# Substitutions in a minibinder against a Bacillota ferredoxin domain

A proline that directly follows a cysteine, a pairing typical of ferredoxins, marks the site studied here. The target is a 4Fe-4S ferredoxin-type domain-containing protein from Bacillota, possibly a single domain of it, and the binder is an 84-residue helical miniprotein. All structures and binding outcomes are model predictions, and experiments might show otherwise.

Target sequence: MKMEKIEINKDACIGCGMCVHDHPNYLIFDENGQAEPVGKEVKPEDKKSFLDTIESCPTEAISIVQE

Starting binder: SNEVERIVRELRRIIDEIAELFEEDPEPSENNRRAFEILRSAAYAAMASPSASAAELRRILRKLKKHKEFLEALKAEAEAKKAN

The predicted pose of the binder on its target:
Amino acid sequence: MKMEKIEINKDACIGCGMCVHDHPNYLIFDENGQAEPVGKEVKPEDKKSFLDTIESCPTEAISIVQE
Amino acid sequence: SNEVERIVRELRRIIDEIAELFEEDPEPSENNRRAFEILRSAAYAAMASPSASAAELRRILRKLKKHKEFLEALKAEAEAKKAN
């Protein structure tokens, strides 16, 4: 079974906060004001909404990767 | 094509609408303004392309629409806090 993890590219994230606003259960602000995963997998019921947020990021800083 | 022309008109309109939100904001977030500038620049670059695809233009339009919704939500939340 492969885990899907949220990743944030800190070189791309500009800290606009939209993804944290949309998904405070999955993302928080780090000490630099950038998005950071809390470490949860995205629940199936949240997957579509989370993918919409990924697509909407102005700098495409958010991804889900498989381990 | 008519589809590309329609999307271009929508892109111009949404860009103007977001610009108005920033003009009405007495203390705009620098990060939100930078996000808008990035999306606006991407939109104008794509619209200027001789081979701009409807799919690429539509992807940028979706990002701008979501950004507008986010800015409107922040404005509504700020106004609700003043009412308290």

The binder's second helix lies against target Ile14, Gly15 and Pro58. Its third helix meets target Cys16 to Met18, His21, Asp22, Glu55, Ser56 and Glu60. Substitutions always refer to the binder, and each mutant is built on and compared with the incumbent, the best design up to that point.

## Arg34→Ile/Leu39→Trp/Glu77→His

Predicted binding deteriorates sharply after Arg34→Ile/Leu39→Trp/Glu77→His. In helix 2, Ile34 still meets target Ile14, and Trp39 extends from target Pro58 to Ser56. However, His77 drops the hydrogen bond to target His21, binder Asn31 loses its bond to target Gly15, and binder Lys63 loses its salt bridge to target Glu60. Added nonpolar contact apparently cannot replace these polar links.

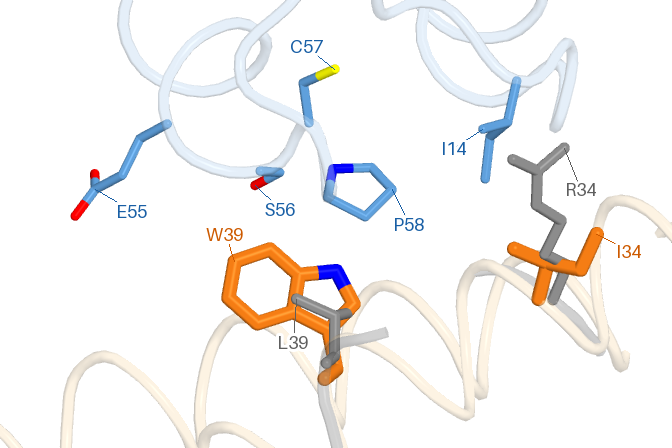
Leu39→Trp and Arg34→Ile near target Ile14, Ser56 and Pro58, with old side chains gray, new ones orange and target residues blue. In every panel, a dashed line is a polar contact in that particular model; some don't hold up in repeat predictions, and the text doesn't count them.

## Phe70→Leu/Glu77→Val

The Phe70→Leu/Glu77→Val mutant is predicted to bind far less strongly than the incumbent. In helix 3, the Phe70 ring covers target Cys16, Gly17, Met18 and His21, whereas the smaller leucine reaches only Met18 and His21. Valine cannot hydrogen-bond to His21 as Glu77 does. Either loss could contribute.

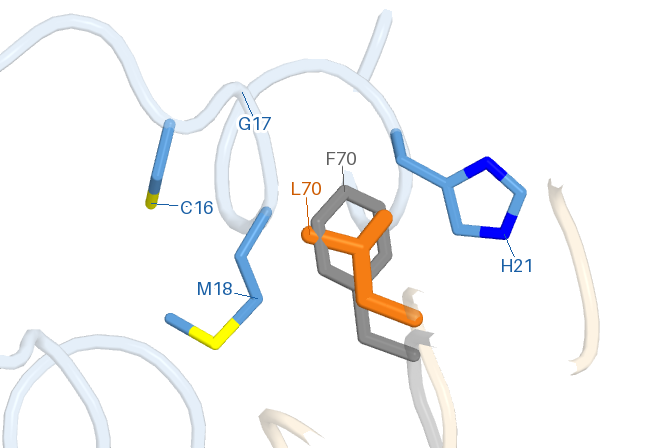
Phe70→Leu beside target Cys16, Gly17, Met18 and His21.

## Lys63→Arg/Ala73→Tyr

Lys63→Arg/Ala73→Tyr tends to worsen modelled binding. Arg63 keeps the salt bridge to target Glu60 and bonds to the Glu55 backbone, while Tyr73 rests against target His21, which alanine only grazes. Meanwhile binder Glu77 loses His21 and Phe70 loses target Cys16, suggesting that the tyrosine crowds its neighbours.

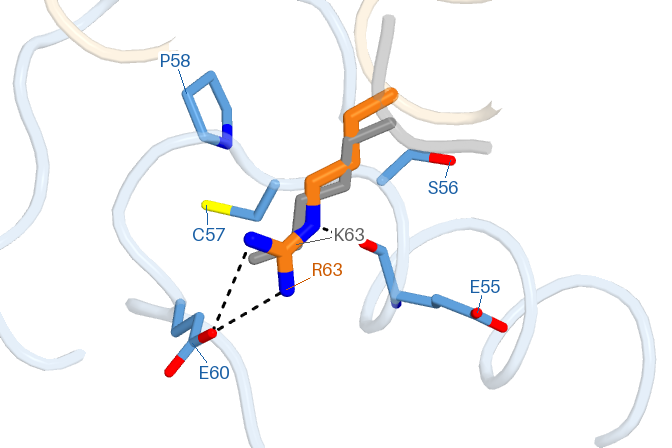
Lys63→Arg near target Glu55, Ser56 and Glu60.

## Ala35→Lys/Lys66→Glu/Phe70→Tyr

Introduced into the incumbent, Ala35→Lys/Lys66→Glu/Phe70→Tyr severely impairs predicted binding, and no reliable arrangement of the complex emerges. Lys66 pairs with target Asp22, so glutamate could turn attraction into repulsion. Lys35 also puts a long, charged chain where a methyl group meets target Pro58. The tyrosine's effect cannot be separated out.

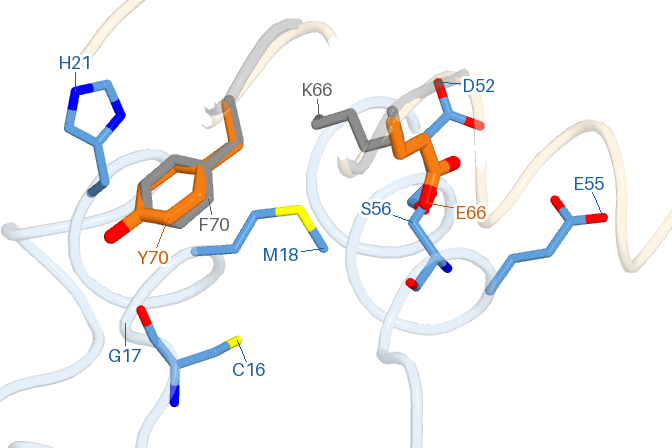
Phe70→Tyr and Lys66→Glu, laid onto the earlier design's pose, near target Cys16, Met18, His21 and Ser56.

## Asn32→Met/Ala35→Tyr/Lys66→Leu

Modelled with the target, the Asn32→Met/Ala35→Tyr/Lys66→Leu mutant is seemingly a much weaker binder, with an uncertain placement. Leucine cannot form a salt bridge with target Asp22, and tyrosine may not fit against target Pro58. Met32 replaces a residue that only brushes target Cys16.

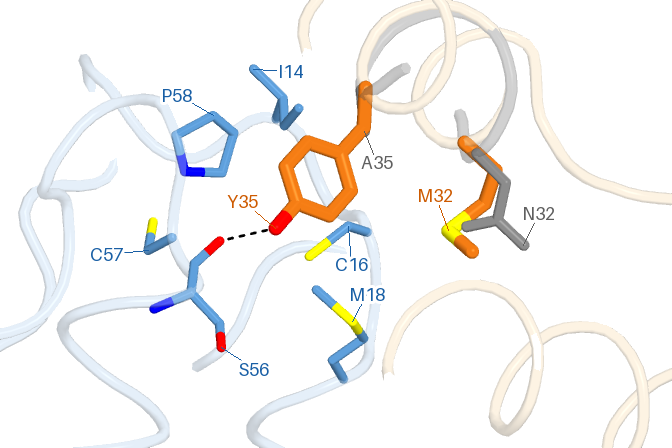
Ala35→Tyr and Asn32→Met near target Ile14, Cys16 and Pro58.

## Arg34→Asn/Ala35→Glu

Computed binding falls steeply after Arg34→Asn/Ala35→Glu. The short, polar Asn34 leaves target Ile14, and Glu35 sets a carboxylate against target Cys16 and Pro58, where it probably lacks a charged partner. A new hydrogen bond from binder Asn32 to the Cys16 backbone does not make up the difference.

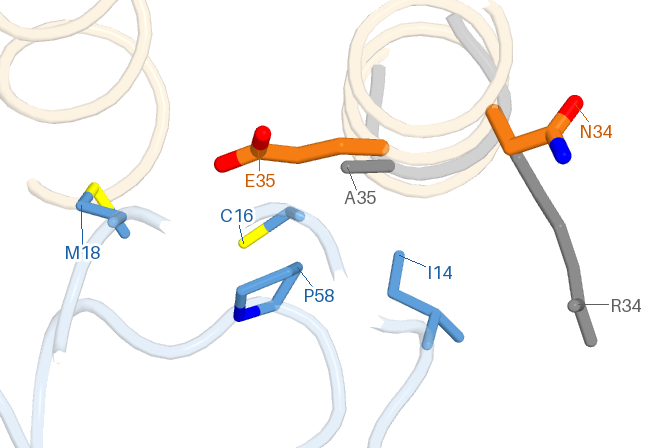
Ala35→Glu and Arg34→Asn near target Ile14, Cys16 and Pro58.

## Arg34→Leu/Ala35→Lys/Arg62→Trp

The Arg34→Leu/Ala35→Lys/Arg62→Trp mutant is expected to bind much less strongly, and it cannot be positioned reliably. Trp62 removes a positive charge near target Glu55. Enlarging Ala35 again accompanies a large predicted loss, which suggests little room beside target Pro58.

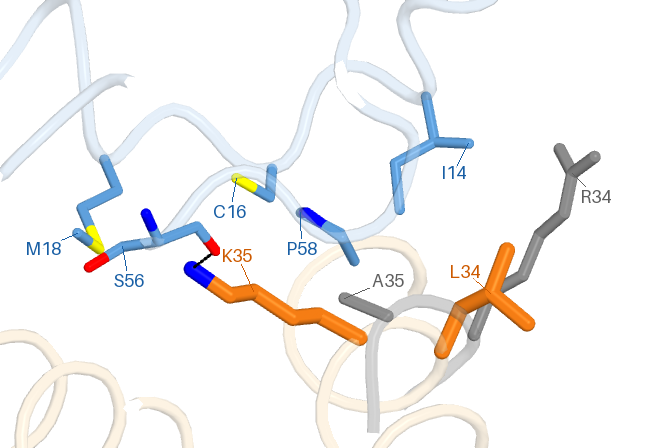
Ala35→Lys and Arg34→Leu near target Ile14, Cys16 and Pro58.

## Glu27→Val/Arg34→Leu/Lys66→Arg

Glu27→Val/Arg34→Leu/Lys66→Arg tends to improve predicted binding, and this mutant becomes the incumbent. Leu34 gives target Ile14 a fully hydrophobic partner. Arg66 retains the salt bridge to target Asp22 and the contact with Ser56. Binder Asn32 now lies against target Cys16 and bonds to its backbone, while loop position 27 stays away from the target. No single substitution can be credited, but Leu34 is evidently tolerated, making it an unlikely sole cause of the previous loss.

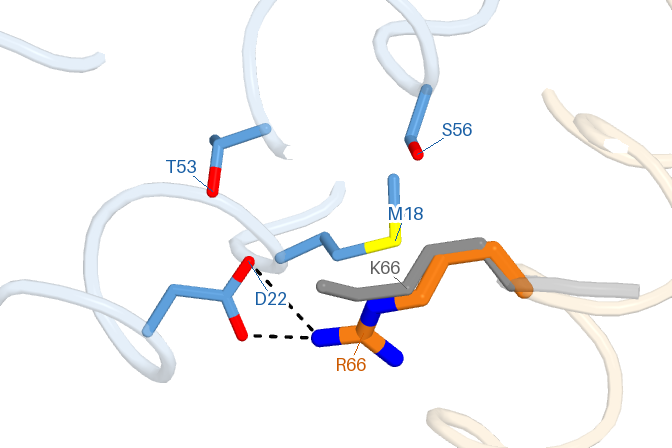
Lys66→Arg among target Met18, Asp22, Thr53 and Ser56.

## Arg59→His/Glu77→Met

Placed in the new incumbent, Arg59→His/Glu77→Met impairs modelled binding. In helix 3, His59 touches target Glu55 but gives up arginine's salt bridge to Glu60. Met77 contacts target His21 without the hydrogen bond, and binder Asn32 fits less closely against target Cys16. Simple contact seems a poor exchange for polar pairing here.

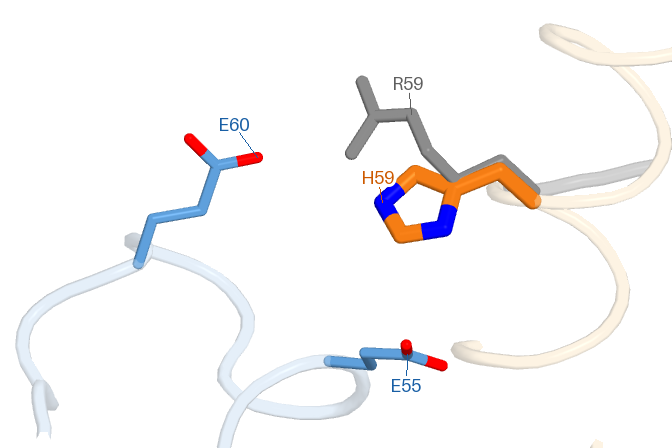
Arg59→His near target Glu55 and Glu60.

## Ile38→Val/Ala42→Arg

In the modelled complex, the Ile38→Val/Ala42→Arg mutant is seemingly a stronger binder, and both substitutions are carried forward. Ala42, in helix 2, makes no lasting contact, whereas arginine reaches the backbone of target Pro58 with a hydrogen bond and Glu60 with a salt bridge. The smaller Val38 withdraws from target Ile14, which binder Ala35 now touches. The arginine is the likelier source of the gain, although it is not tested alone.

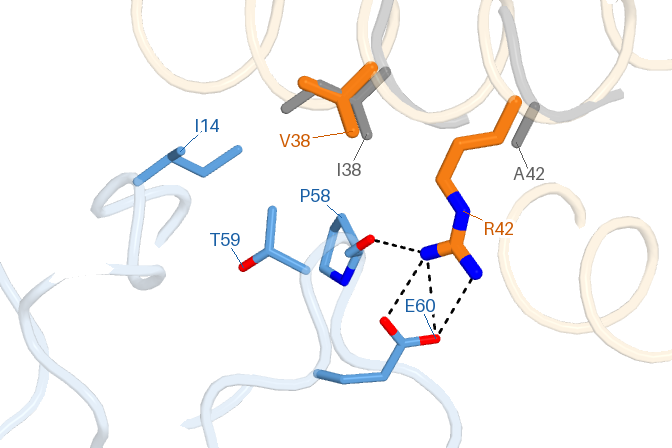
Ile38→Val and Ala42→Arg near target Ile14, Pro58, Thr59 and Glu60.

## Val4→Arg/Pro28→Phe/Asn32→Gln

Predicted binding deteriorates after Val4→Arg/Pro28→Phe/Asn32→Gln. Position 4, in helix 1, and loop position 28 engage the target neither before nor after. Gln32 keeps asparagine's interactions with target Cys16, but binder Asn31 loses its bond to the target Gly15 backbone, perhaps through a shift at the start of helix 2.

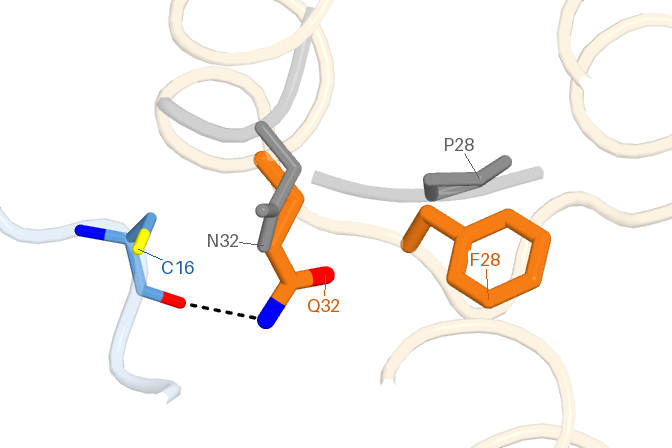
Asn32→Gln and Pro28→Phe, shown with target Cys16.

## Arg66→Glu/Phe70→Met/Leu74→Phe

The Arg66→Glu/Phe70→Met/Leu74→Phe mutant is computed to bind far less strongly, with no dependable binding geometry. Glutamate again replaces the positive partner of target Asp22, and flexible methionine replaces the ring over target Cys16 to His21. Phe74 adds bulk near His21. The charge reversal is a plausible cause, though not an isolated one.

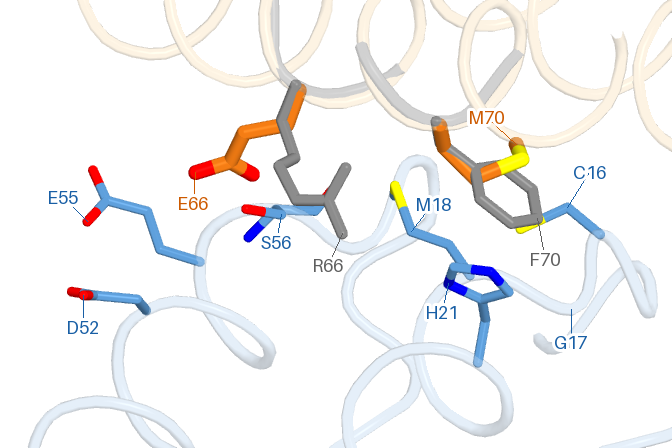
Phe70→Met and Arg66→Glu, laid onto the earlier design's pose, near target Cys16, Met18, His21 and Ser56.

## Pro28→Phe/Lys75→Arg

Pro28→Phe/Lys75→Arg tends to worsen predicted binding. Neither position holds onto the target, yet binder Asn32 loosens against target Cys16 and Ala35 leaves target Ile14. Both mutants with Phe28 lose contacts in helix 2, so the rigid proline may help position that helix.

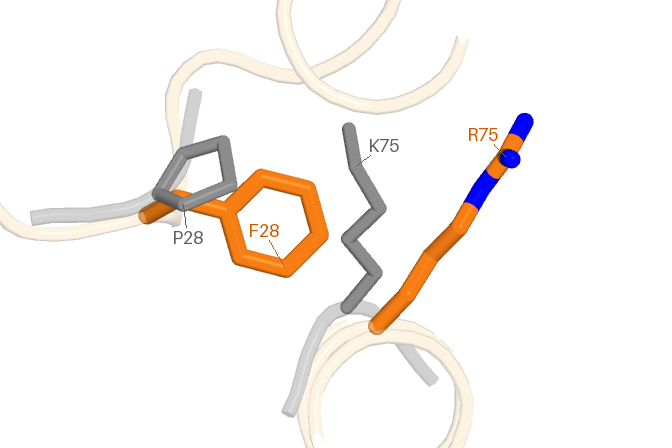
Pro28→Phe and Lys75→Arg, with no target residue near enough to be drawn.

## Asp25→Ser/Asn32→Gln

Added to the incumbent, Asp25→Ser/Asn32→Gln impairs computed binding. Loop position 25 stays clear of the target, and Gln32 preserves both the packing and the backbone bond at target Cys16. The contacts do not explain this result.

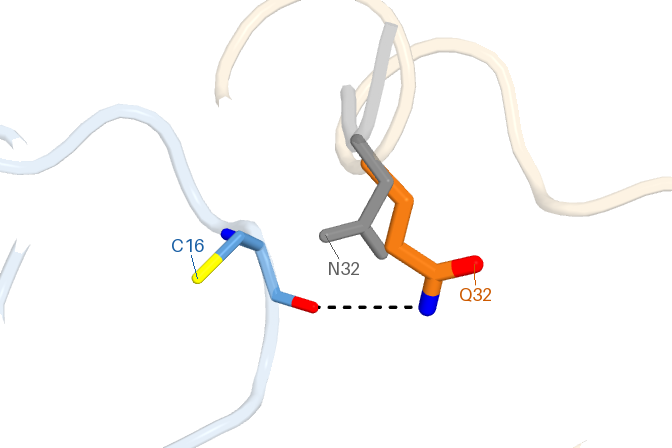
Asn32→Gln beside target Cys16.

## Ala35→Val/Arg66→Lys/Glu77→Ile

As modelled, the Ala35→Val/Arg66→Lys/Glu77→Ile mutant is seemingly a far weaker binder and has no well-defined position on the target. Lys66 pairs with target Asp22 in the starting design, so it is the least suspect. Branched valine may crowd target Ile14 and Pro58, and isoleucine cannot hydrogen-bond to target His21.

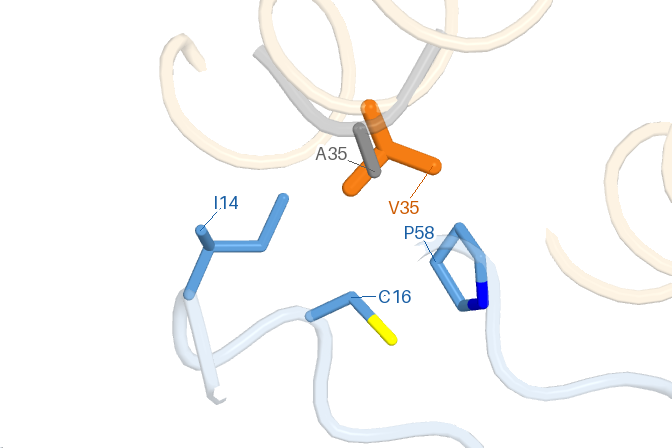
Ala35→Val among target Ile14, Cys16 and Pro58.

## Asn32→Arg/Glu77→Asn

Modelled binding deteriorates greatly after Asn32→Arg/Glu77→Asn. Arg32 maintains the interactions with target Cys16, but the shorter, neutral Asn77 no longer holds target His21. This loss points to position 77, although a cost from the arginine cannot be excluded.

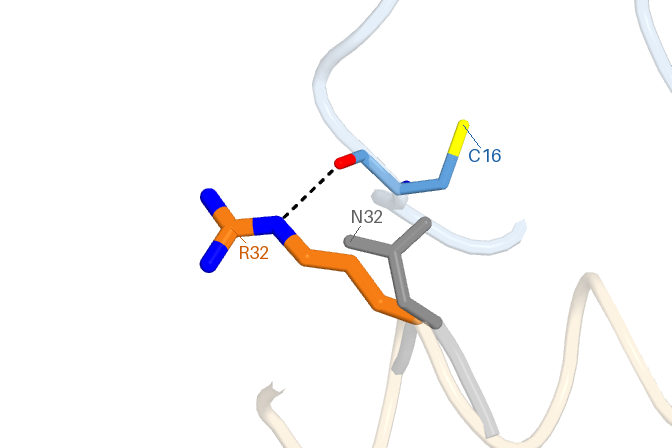
Asn32→Arg beside target Cys16.

## Leu39→Ile/Arg42→Phe/Leu74→Tyr

The Leu39→Ile/Arg42→Phe/Leu74→Tyr mutant is predicted to bind much less strongly. Ile39 still meets target Pro58, but Phe42 only skims it, forfeiting the backbone bond and the salt bridge to target Glu60. Tyr74 finds no partner, and binder Asn32 and Phe70 both lose packing against target Cys16. The result is consistent with Arg42 acting as an anchor.

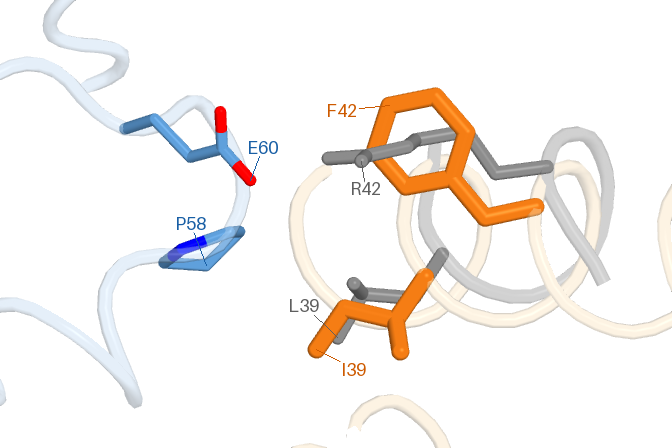
Arg42→Phe and Leu39→Ile near target Pro58 and Glu60.

## Asn31→Asp/Phe70→Tyr/Ala73→Gln

Asn31→Asp/Phe70→Tyr/Ala73→Gln leaves predicted binding about the same, and the incumbent stays. Tyr70 keeps the ring's contacts and adds hydrogen bonds to the backbone of target Cys16, Gly17 and Met18. Asp31, lacking asparagine's side-chain donor, loses the bond to target Gly15, while Gln73 only grazes target His21. Gain and loss may cancel.

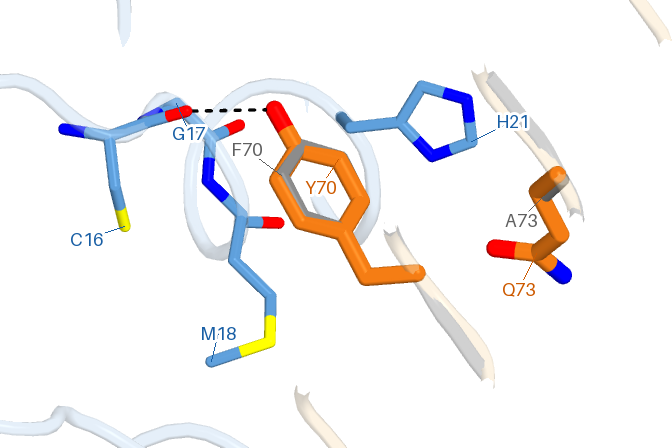
Phe70→Tyr and Ala73→Gln near target Cys16, Gly17, Met18 and His21.

## The resulting design

The best design carries Glu27→Val/Arg34→Leu/Ile38→Val/Ala42→Arg/Lys66→Arg. It is predicted to bind far better than the starting binder, and its interface is modelled with confidence.

Final binder: SNEVERIVRELRRIIDEIAELFEEDPVPSENNRLAFEVLRSRAYAAMASPSASAAELRRILRKLKRHKEFLEALKAEAEAKKAN

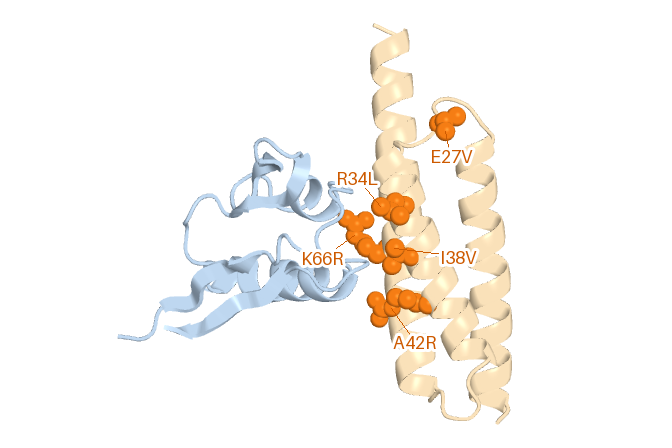
The final complex, with the target pale blue, the binder pale orange and side chains that differ from the start as orange spheres.

## What this target wants from a binder

The predictions favor a close nonpolar fit around target Ile14 and Pro58, supplied by binder Leu34, Ala35 and Leu39. They favor an aromatic ring at binder position 70, over target Cys16 to His21, with phenylalanine retained and tyrosine apparently tolerated.

Around this core, they favor positive side chains facing the target's acids: binder Arg42 and Lys63 for Glu60, Arg62 for Glu55, and Arg66 for Asp22. Hydrogen bonds complete the interface, from binder Asn31 and Asn32 to the backbone of target Gly15 and Cys16, and from binder Glu77 to target His21.

Because every mutant combines substitutions, the cautions are inferences. The predictions disfavor anything larger than alanine at binder position 35, a neutral or acidic residue at 66, and the loss of Arg42, the ring at 70 or Glu77. They also favor keeping Pro28 and Asn32, and avoiding added bulk that comes at the cost of existing hydrogen bonds and salt bridges.